User: The target is a phosphoesterase.

Target sequence: MRIGVMSDTHDRLDAIKAAIDFFNRQGVRDVLHAGDLVSPLVVPKFSTLKAKLHYTWGNNEGDREFIRVKFGEIGVVPLGDFAALELSGRKIALLHGTHEPIVDSLVRSGLYDIVVRGHSHRAEIIKGRTLLVNPGEVCGYLSGHQTVALIDLDEMHAEILKL

Starting minibinder: QRRLTLEELRREWRAARREVERFARRFARRHEPLDARIYRRTAELQLGKARDELRRGNAEEAQQYVIFIRNEIEQLAKYQ

The two are predicted to dock like this:
């Protein structure tokens, strides 16, 4: 079973559409969004996502109440600042990762199989007892690359993909 | 992306702030479309974050916010 991972979309509507279309073509049932959406304007794009969206706040969502209202219209409930998920028997920590010591603590804790984070806009996979995945930025504004990730939960293998 | 100095970033920040304020004044006389208001409020948040990083002397972080602000302004400009 594979899951989709995205982060740091920063209101870039064309890239968000491309990411959603990609995940739909991959047939994933779950997509994780590690935050920095960043505004309610992007929410209607997610109405076409076939997968279940798991979304945590980033550090730049300025109108969280309106984001909750808009996502509620399409059956999505934002998960807060941190979510502990279990998908296919794998324990997953999902957070934006604004504070690096928190991410480091989660990775070193032994409590999670996977930590999914964003914030840095740098795509990165670090293997270990806990798999750390940063999908990079959907927006492409800082790195020049629009990226997402796929994680195979059976093989515990992550892959960064350019859109 | 060329790294900008703190002085250059302060100039860019002031210019971006003036653009956002111009949109705010324009819409104060007329109904502001909801999407334009959301872009404007997002840019205002990011202006505050950029100012904080400039005050700390964090040029790299401030530049990231300036990039984000300019992209929000680009969207806002479609509602002129």
């Amino acid at each position: 079973m594979r899951i989709g991972v995205m982060s740091d979309t920063h209101d870039r509507l064309d890239a968000i559409k491309a990411a959603i279309d990609f995940f739909n073509r991959q047939g994933v049932r779950d997509v994780l969004h590690a935050g920095d959406l960043v505004s309610p304007l992007v929410v209607p794009k997610f109405s076409t996502l076939k997968a279940k969206l798991h979304y945590t706040w980033g550090n730049n969502e300025g109108d969280r109440e309106f984001i909750r209202v808009k996502f509620g219209e399409i059956g999505v409930v934002p998960l807060g600042d941190f979510a502990a998920l279990e998908l296919s028997g794998r324990k997953i920590a999902l957070l934006h990762g604004t504070h690096e010591p928190i991410v480091d603590s989660l990775v070193r804790s032994g409590l999670y199989d996977i930590v999914v984070r964003g914030h840095s806009h740098r795509a990165e996979i670090i293997k270990g007892r806990t798999l750390l995945v940063n999908p990079g930025e959907v927006c492409g504004y800082l790195s020049g690359h629009q990226t997402v990730a796929l994680i195979d939960l059976d093989e515990m293998h992550a892959e960064i993909l350019k859109l | 992306q060329r790294r900008l100095t703190l002085e250059e970033l302060r100039r860019e920040w002031r210019a971006a702030r003036r653009e956002v304020e111009r949109f705010a004044r324009r819409f104060a006389r007329r109904h502001e479309p909801l999407d334009a208001r959301i872009y404007r409020r997002t840019a205002e948040l990011q202006l505050g974050k950029a100012r904080d990083e400039l005050r700390r002397g964090n040029a790299e972080e401030a530049q990231q916010y300036v990039i984000f602000i300019r992209n929000e302004i680009e969207q806002l400009a479609k509602y002129q």

Reply: Every structure and outcome here comes from a prediction model, and no binding has been measured.

User: Weaker or stronger: the binder with L45K?

Reply: Stronger, by prediction, so it becomes the incumbent, the design later mutations build on. L45, on the binder's second helix, only grazes target N60 and G62. Lysine rests against G62 and hydrogen-bonds to its backbone, while binder K49 gains a hydrogen bond to target N60. A long side chain with a donor at its tip probably suits this loop's exposed backbone.

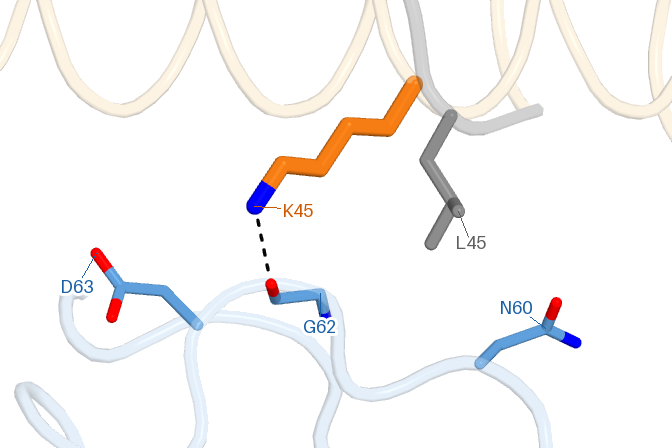
L45K beside target N60, G62 and D63, with the old side chain gray, the new one orange and target residues blue. In every panel, a dashed line is a polar contact in that particular model; some don't hold up in repeat predictions, and the text doesn't count them.

User: For binding to the target, is F68V/E72N an upgrade or a downgrade?

Reply: A large predicted downgrade, so the incumbent stays. On the binder's third helix, F68 nestles against target H10, H121 and L142, and E72 lies by the like-charged target D11. The variant cannot be placed reliably on the target. Losing the broad aromatic ring is a plausible cause, though this step does not separate the mutations.

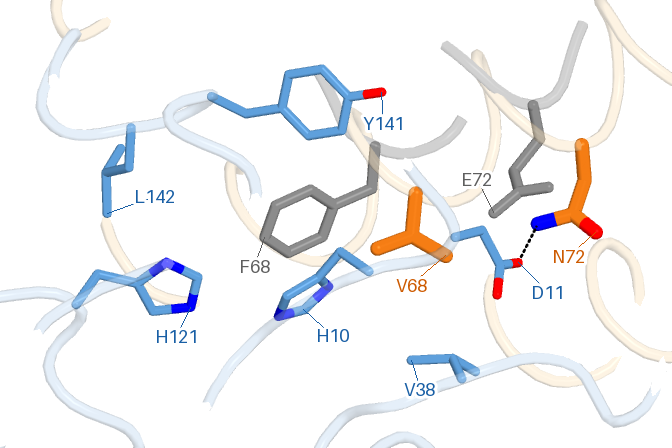
F68V/E72N with target H10, D11, H121 and L142.

User: Would ordering E44R/Y79F give me a better binder than I have now?

Reply: Yes, a better one is predicted, and both mutations carry forward. Neither binder position, 44 on the second helix or 79 in the terminal loop, touches the target consistently before or after. The contacts do not explain the gain.

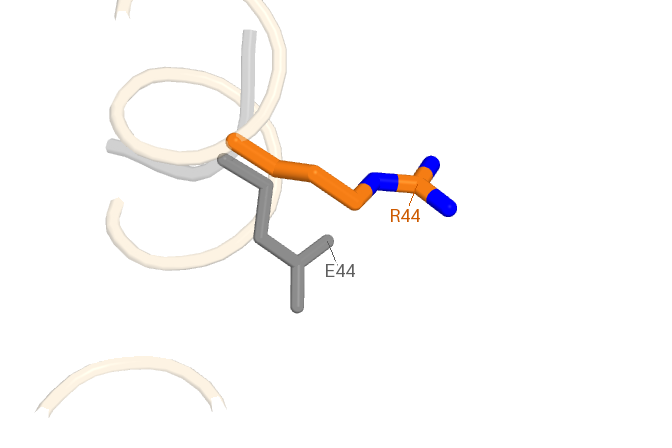
E44R, with no target residue near enough to draw.

User: Is this binder improved by K45S/F68Q?

Reply: It appears not; predicted binding worsens sharply, and the incumbent stands. No dependable bound arrangement emerges. Serine is probably too short for lysine's bond to the target G62 backbone, and glutamine lacks the ring that lay against target H10, H121, Y141 and L142. Either loss could be responsible.

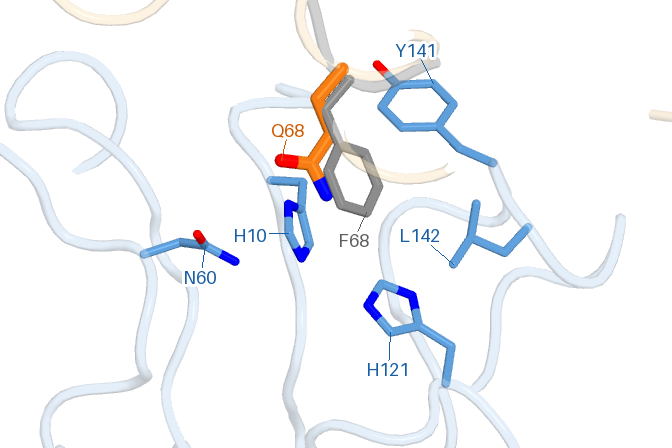
F68Q laid onto the earlier design's pose, near target H10, H121, Y141 and L142.

User: Does D35S/I67M make the binder weaker or stronger?

Reply: Much weaker in the model, so neither mutation is kept. On the second helix, serine still touches target L41, as aspartate did. On the third, methionine keeps isoleucine's contact with target L142 and adds Y141, to which binder N71 now hydrogen-bonds. These contacts do not account for the drop.

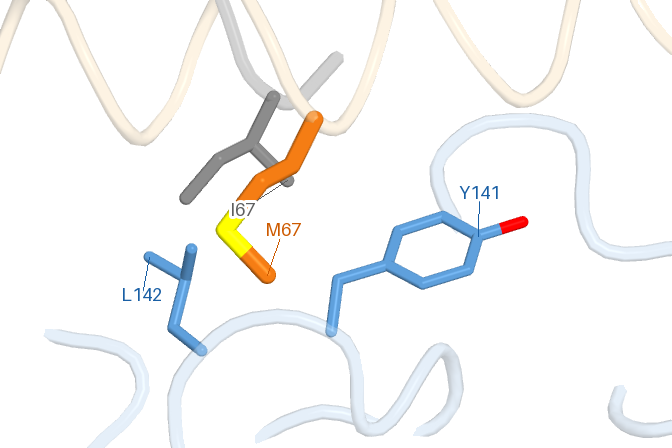
I67M beside target Y141 and L142.

User: Is the N71F/E72T variant an upgrade or a downgrade?

Reply: A computed downgrade, leaving the incumbent in place. Phenylalanine retains asparagine's contact with target Y141 and also reaches D11. Threonine removes the negative charge near D11 but has no lasting contact with the target. Easing that repulsion may not repay the lost contact, or the ring may fit poorly beside an aspartate.

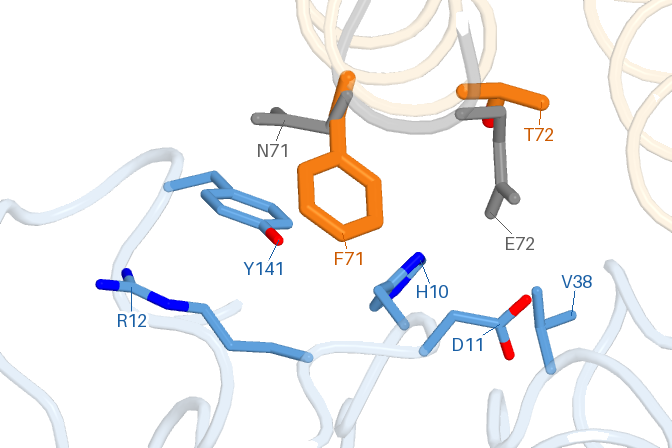
N71F/E72T with target H10, D11, R12 and Y141.

User: Would I get a better binder by ordering I38P/K45F?

Reply: No, a far worse one is expected, and the pair is dropped. Binder I38 lies against target L41 and F66, whereas proline keeps only L41 and may distort the second helix. Phenylalanine covers target N60, E61 and G62 but cannot form lysine's backbone bond. Binder K49 loses its hydrogen bonds to target N59 and N60, binder Y65 switches its bond from N60 to N59, and binder Q46 picks up N60. Either mutation could drive this rearrangement.

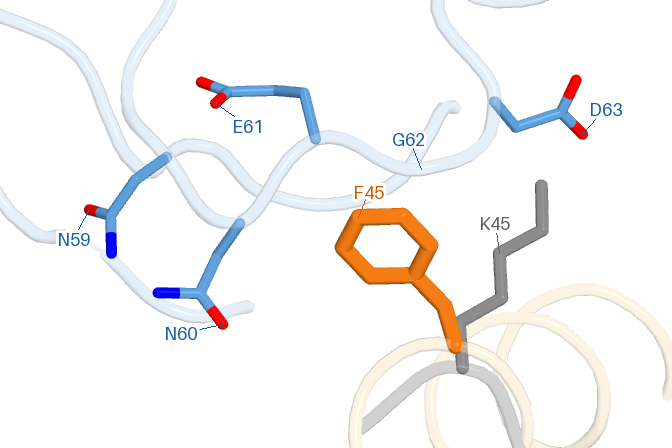
K45F beside target N59, N60, E61, G62 and D63.

User: Does Y39H improve the binder?

Reply: It appears not; modelled binding falls steeply, so Y39 stays. This second-helix tyrosine leans on target L41, and with histidine the model finds no convincing placement for the binder. The smaller, more polar ring may be unable to sustain the local packing.

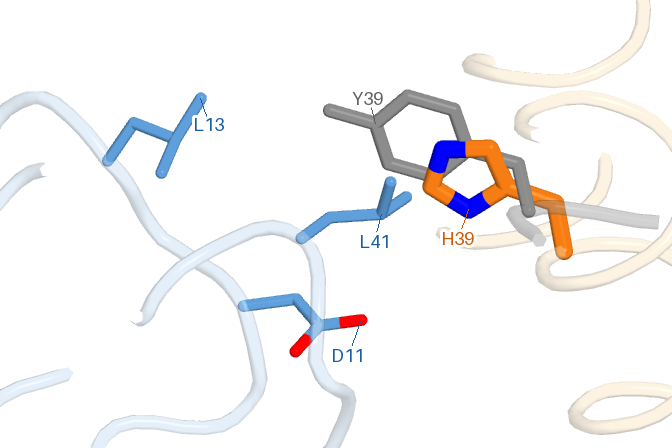
Y39H with target D11, L13 and L41.

User: Weaker or stronger with I67Y/N71M?

Reply: Far weaker, as predicted by the model, and the incumbent holds. Binder I67 and N71 sit a helical turn apart, against target L142 and Y141 respectively. After the mutations, the binding mode is uncertain. Larger side chains might crowd this target loop, but their separate effects are unknown.

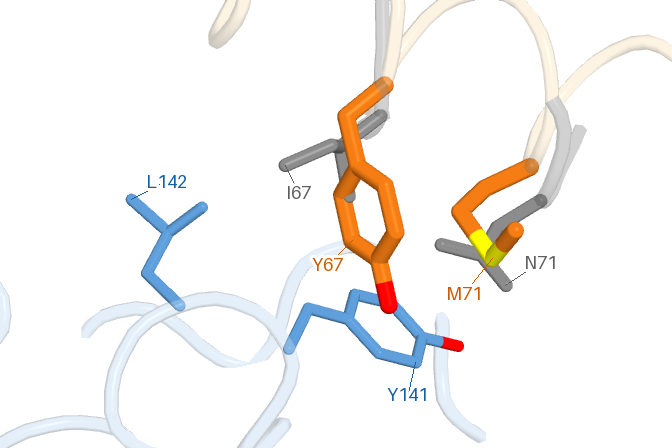
I67Y/N71M beside target Y141 and L142.

User: Is Y39A an upgrade or a downgrade for binding?

Reply: A large downgrade in the prediction, so it is set aside. Alanine hardly reaches target L41, where tyrosine rested. Binder I38 and T42 gain contacts with target P40 and S39 respectively, without rescuing the design. As with histidine, the missing bulk of tyrosine may matter.

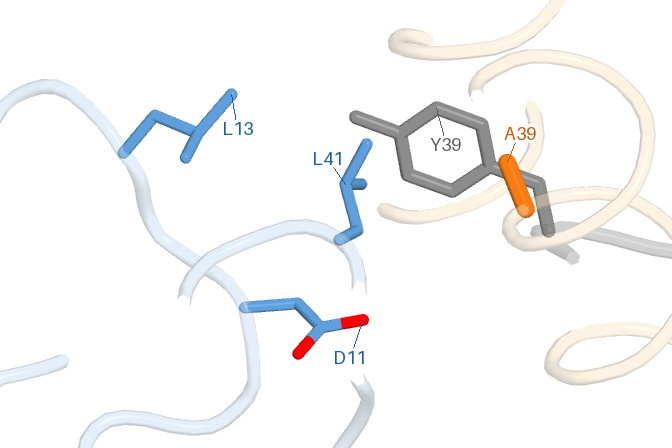
Y39A with target D11, L13 and L41.

User: Would ordering Y39K give me a better binder?

Reply: No, the prediction is for a far worse one, and the incumbent remains. Lysine keeps the contact with target L41 and forms a salt bridge with target D11, while binder E72 loses its D11 contact. All three replacements suggest that tyrosine's size and shape supply something a favorable charge pair cannot replace.

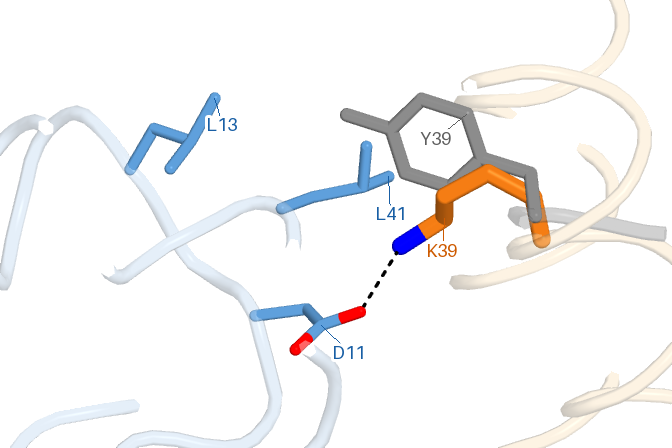
Y39K with target D11, L13 and L41.

User: Is the incumbent improved by A16V/R26E?

Reply: It appears so in the model, and this variant takes over. Both positions are on the binder's first helix, with no persistent target contact before or after. Elsewhere, binder F27 now meets target L41, binder I38 meets target P40, and binder R41 meets target D63. Binder Y39 leaves L41, and binder K49 loses its bond to target N60. The benefit seems indirect, perhaps a shift in how the helices sit, and cannot be assigned to either mutation.

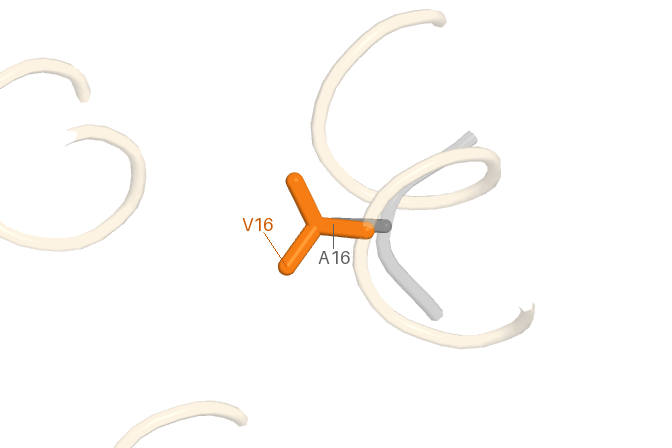
A16V, with no target residue close enough to show.

User: Weaker or stronger: the binder with F27I/K45R/Q75F?

Reply: Much weaker by prediction, so none is retained. Isoleucine gives up binder F27's contact with target L41. Arginine behaves as the incumbent's lysine now does, bonding to the target E61 backbone and touching G62. Binder Q75, on the third helix, lies against target D11 and R12 and hydrogen-bonds to the L13 backbone; phenylalanine instead touches target R12, D14 and Y141, without that bond. Despite some gains elsewhere, binder L34 and F79 also part from target F66 and L41 respectively. The lost backbone bond and hydrophobic packing are both plausible causes.

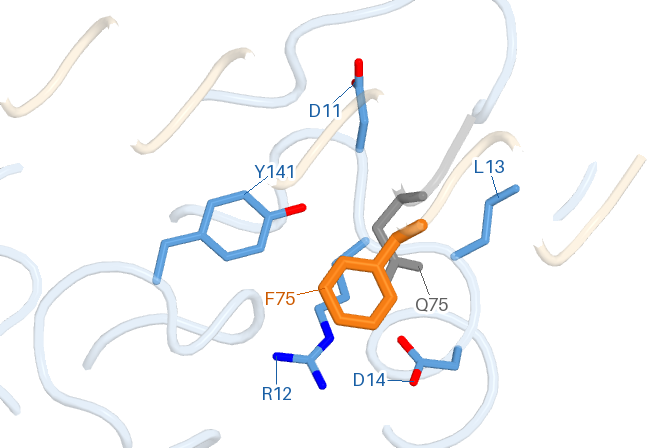
Q75F among target D11, R12, L13, D14 and Y141.

User: For binding, is R41I/Q64S an upgrade or a downgrade?

Reply: A steep modelled downgrade, and the incumbent is unchanged. Binder R41, on the second helix, forms a salt bridge with target D63, while isoleucine makes no stable contact. On the third helix, serine preserves glutamine's contact with target L142. Binder Y39 and K49 recover earlier contacts, but binder F27, L34 and T42 lose target L41, F66 and G62 respectively. The broken salt bridge is the likelier cause, although this step does not isolate it.

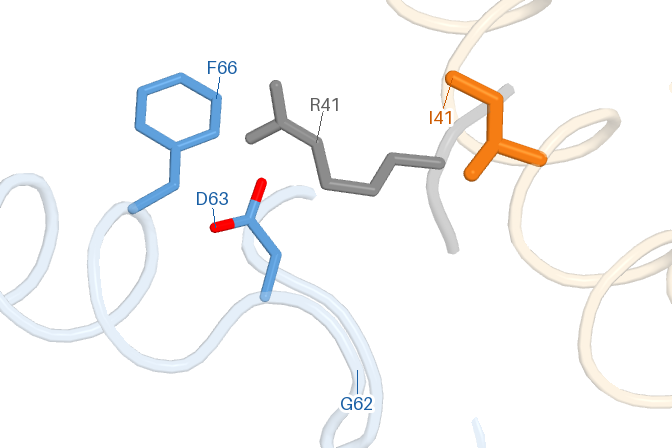
R41I near target G62, D63 and F66.

User: Would ordering W13Y/E72Q/L76I give me a better binder than the incumbent?

Reply: Yes, a better one is predicted, and all three are adopted. Binder position 13, on the first helix, has no regular target contact either way. Binder E72 hydrogen-bonded to target H10 but held a negative charge beside D11; neutral glutamine hydrogen-bonds to D11 instead. On the third helix, L76 only brushed target D11 and V42, whereas isoleucine settles against target L41. Binder K49 regains its bond to target N60, and binder I67 leaves target L142. Removing repulsion while keeping a polar contact, which threonine did not manage, may help, as may the new packing.

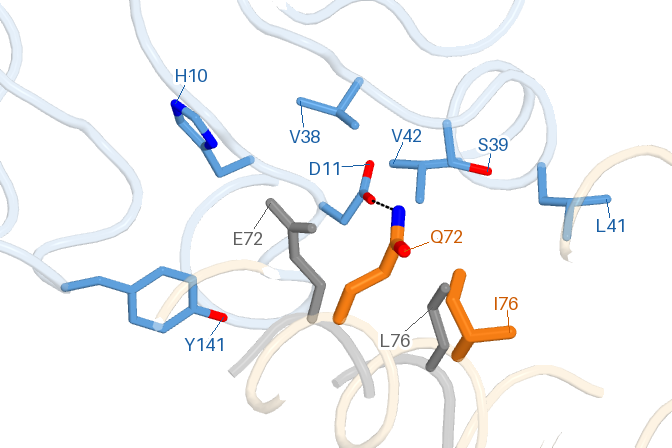
E72Q/L76I with target H10, D11, L41 and V42.

User: Is this binder improved by Q75Y?

Reply: It appears not; computed binding worsens, so Q75 stays. Tyrosine hydrogen-bonds to target R12 and lies against R12, D14 and Y141, but gives up glutamine's D11 contact and L13 backbone bond. Binder K49 and Y65 lose their bonds to target N60, while binder Q46, I67 and Q72 gain contacts. Together with the phenylalanine variant, this suggests that a slim amide able to reach the backbone fits better than a ring.

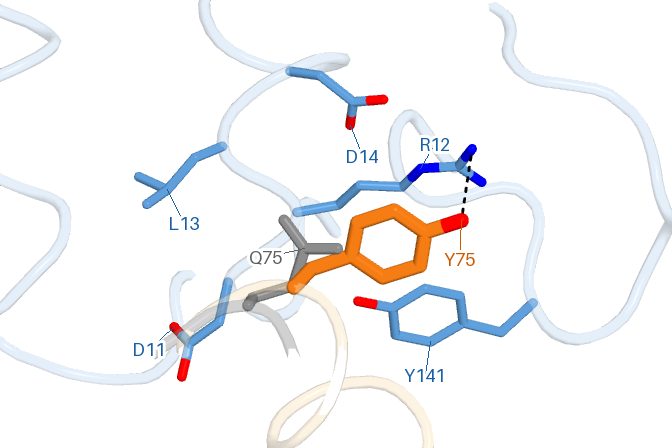
Q75Y among target D11, R12, L13, D14 and Y141.

User: Which design is best overall?

Reply: The incumbent, carrying W13Y/A16V/R26E/E44R/L45K/E72Q/L76I/Y79F. It is predicted to be far better than the start, with a confidently modelled interface.

Final sequence: QRRLTLEELRREYRAVRREVERFAREFARRHEPLDARIYRRTARKQLGKARDELRRGNAEEAQQYVIFIRNQIEQIAKFQ

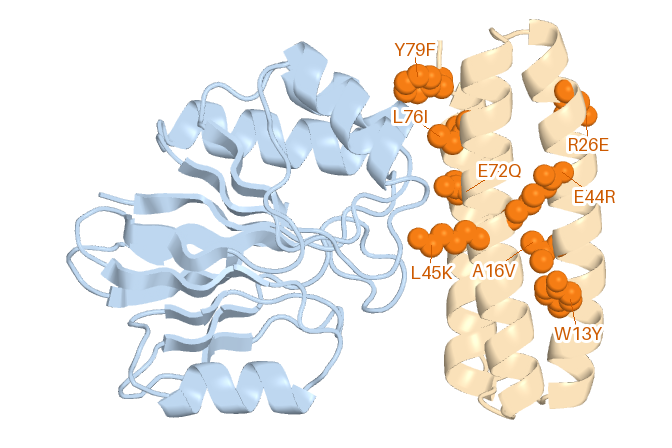
The final complex, with the target pale blue, the binder pale orange and side chains that differ from the start as orange spheres.

User: What does this target want from a binder?

Reply: The predictions favor hydrophobic cover over target P40, L41 and F66, supplied by binder F27, L34, I38, I76 and F79. They also favor an aromatic ring at binder 68 against target H10, H121 and L142, flanked by binder Q64 and N71, though F68 was only changed alongside other residues.

Along the target loop from N59 to D63, they favor long hydrogen-bond donors: binder K45 and K49 for the backbone, Y65 for N60, and positively charged R41 for D63. Near target D11 and L13, they favor neutral amides at binder 72 and 75.

The predictions argue against replacing binder Y39, despite its lack of a steady final contact, and against rings at 75. With less certainty, since the mutations came in pairs, they disfavor proline in the second helix and larger side chains at binder 67 and 71. Extra contacts alone do not ensure a predicted gain; the favored designs preserve hydrophobic packing and backbone hydrogen bonds together.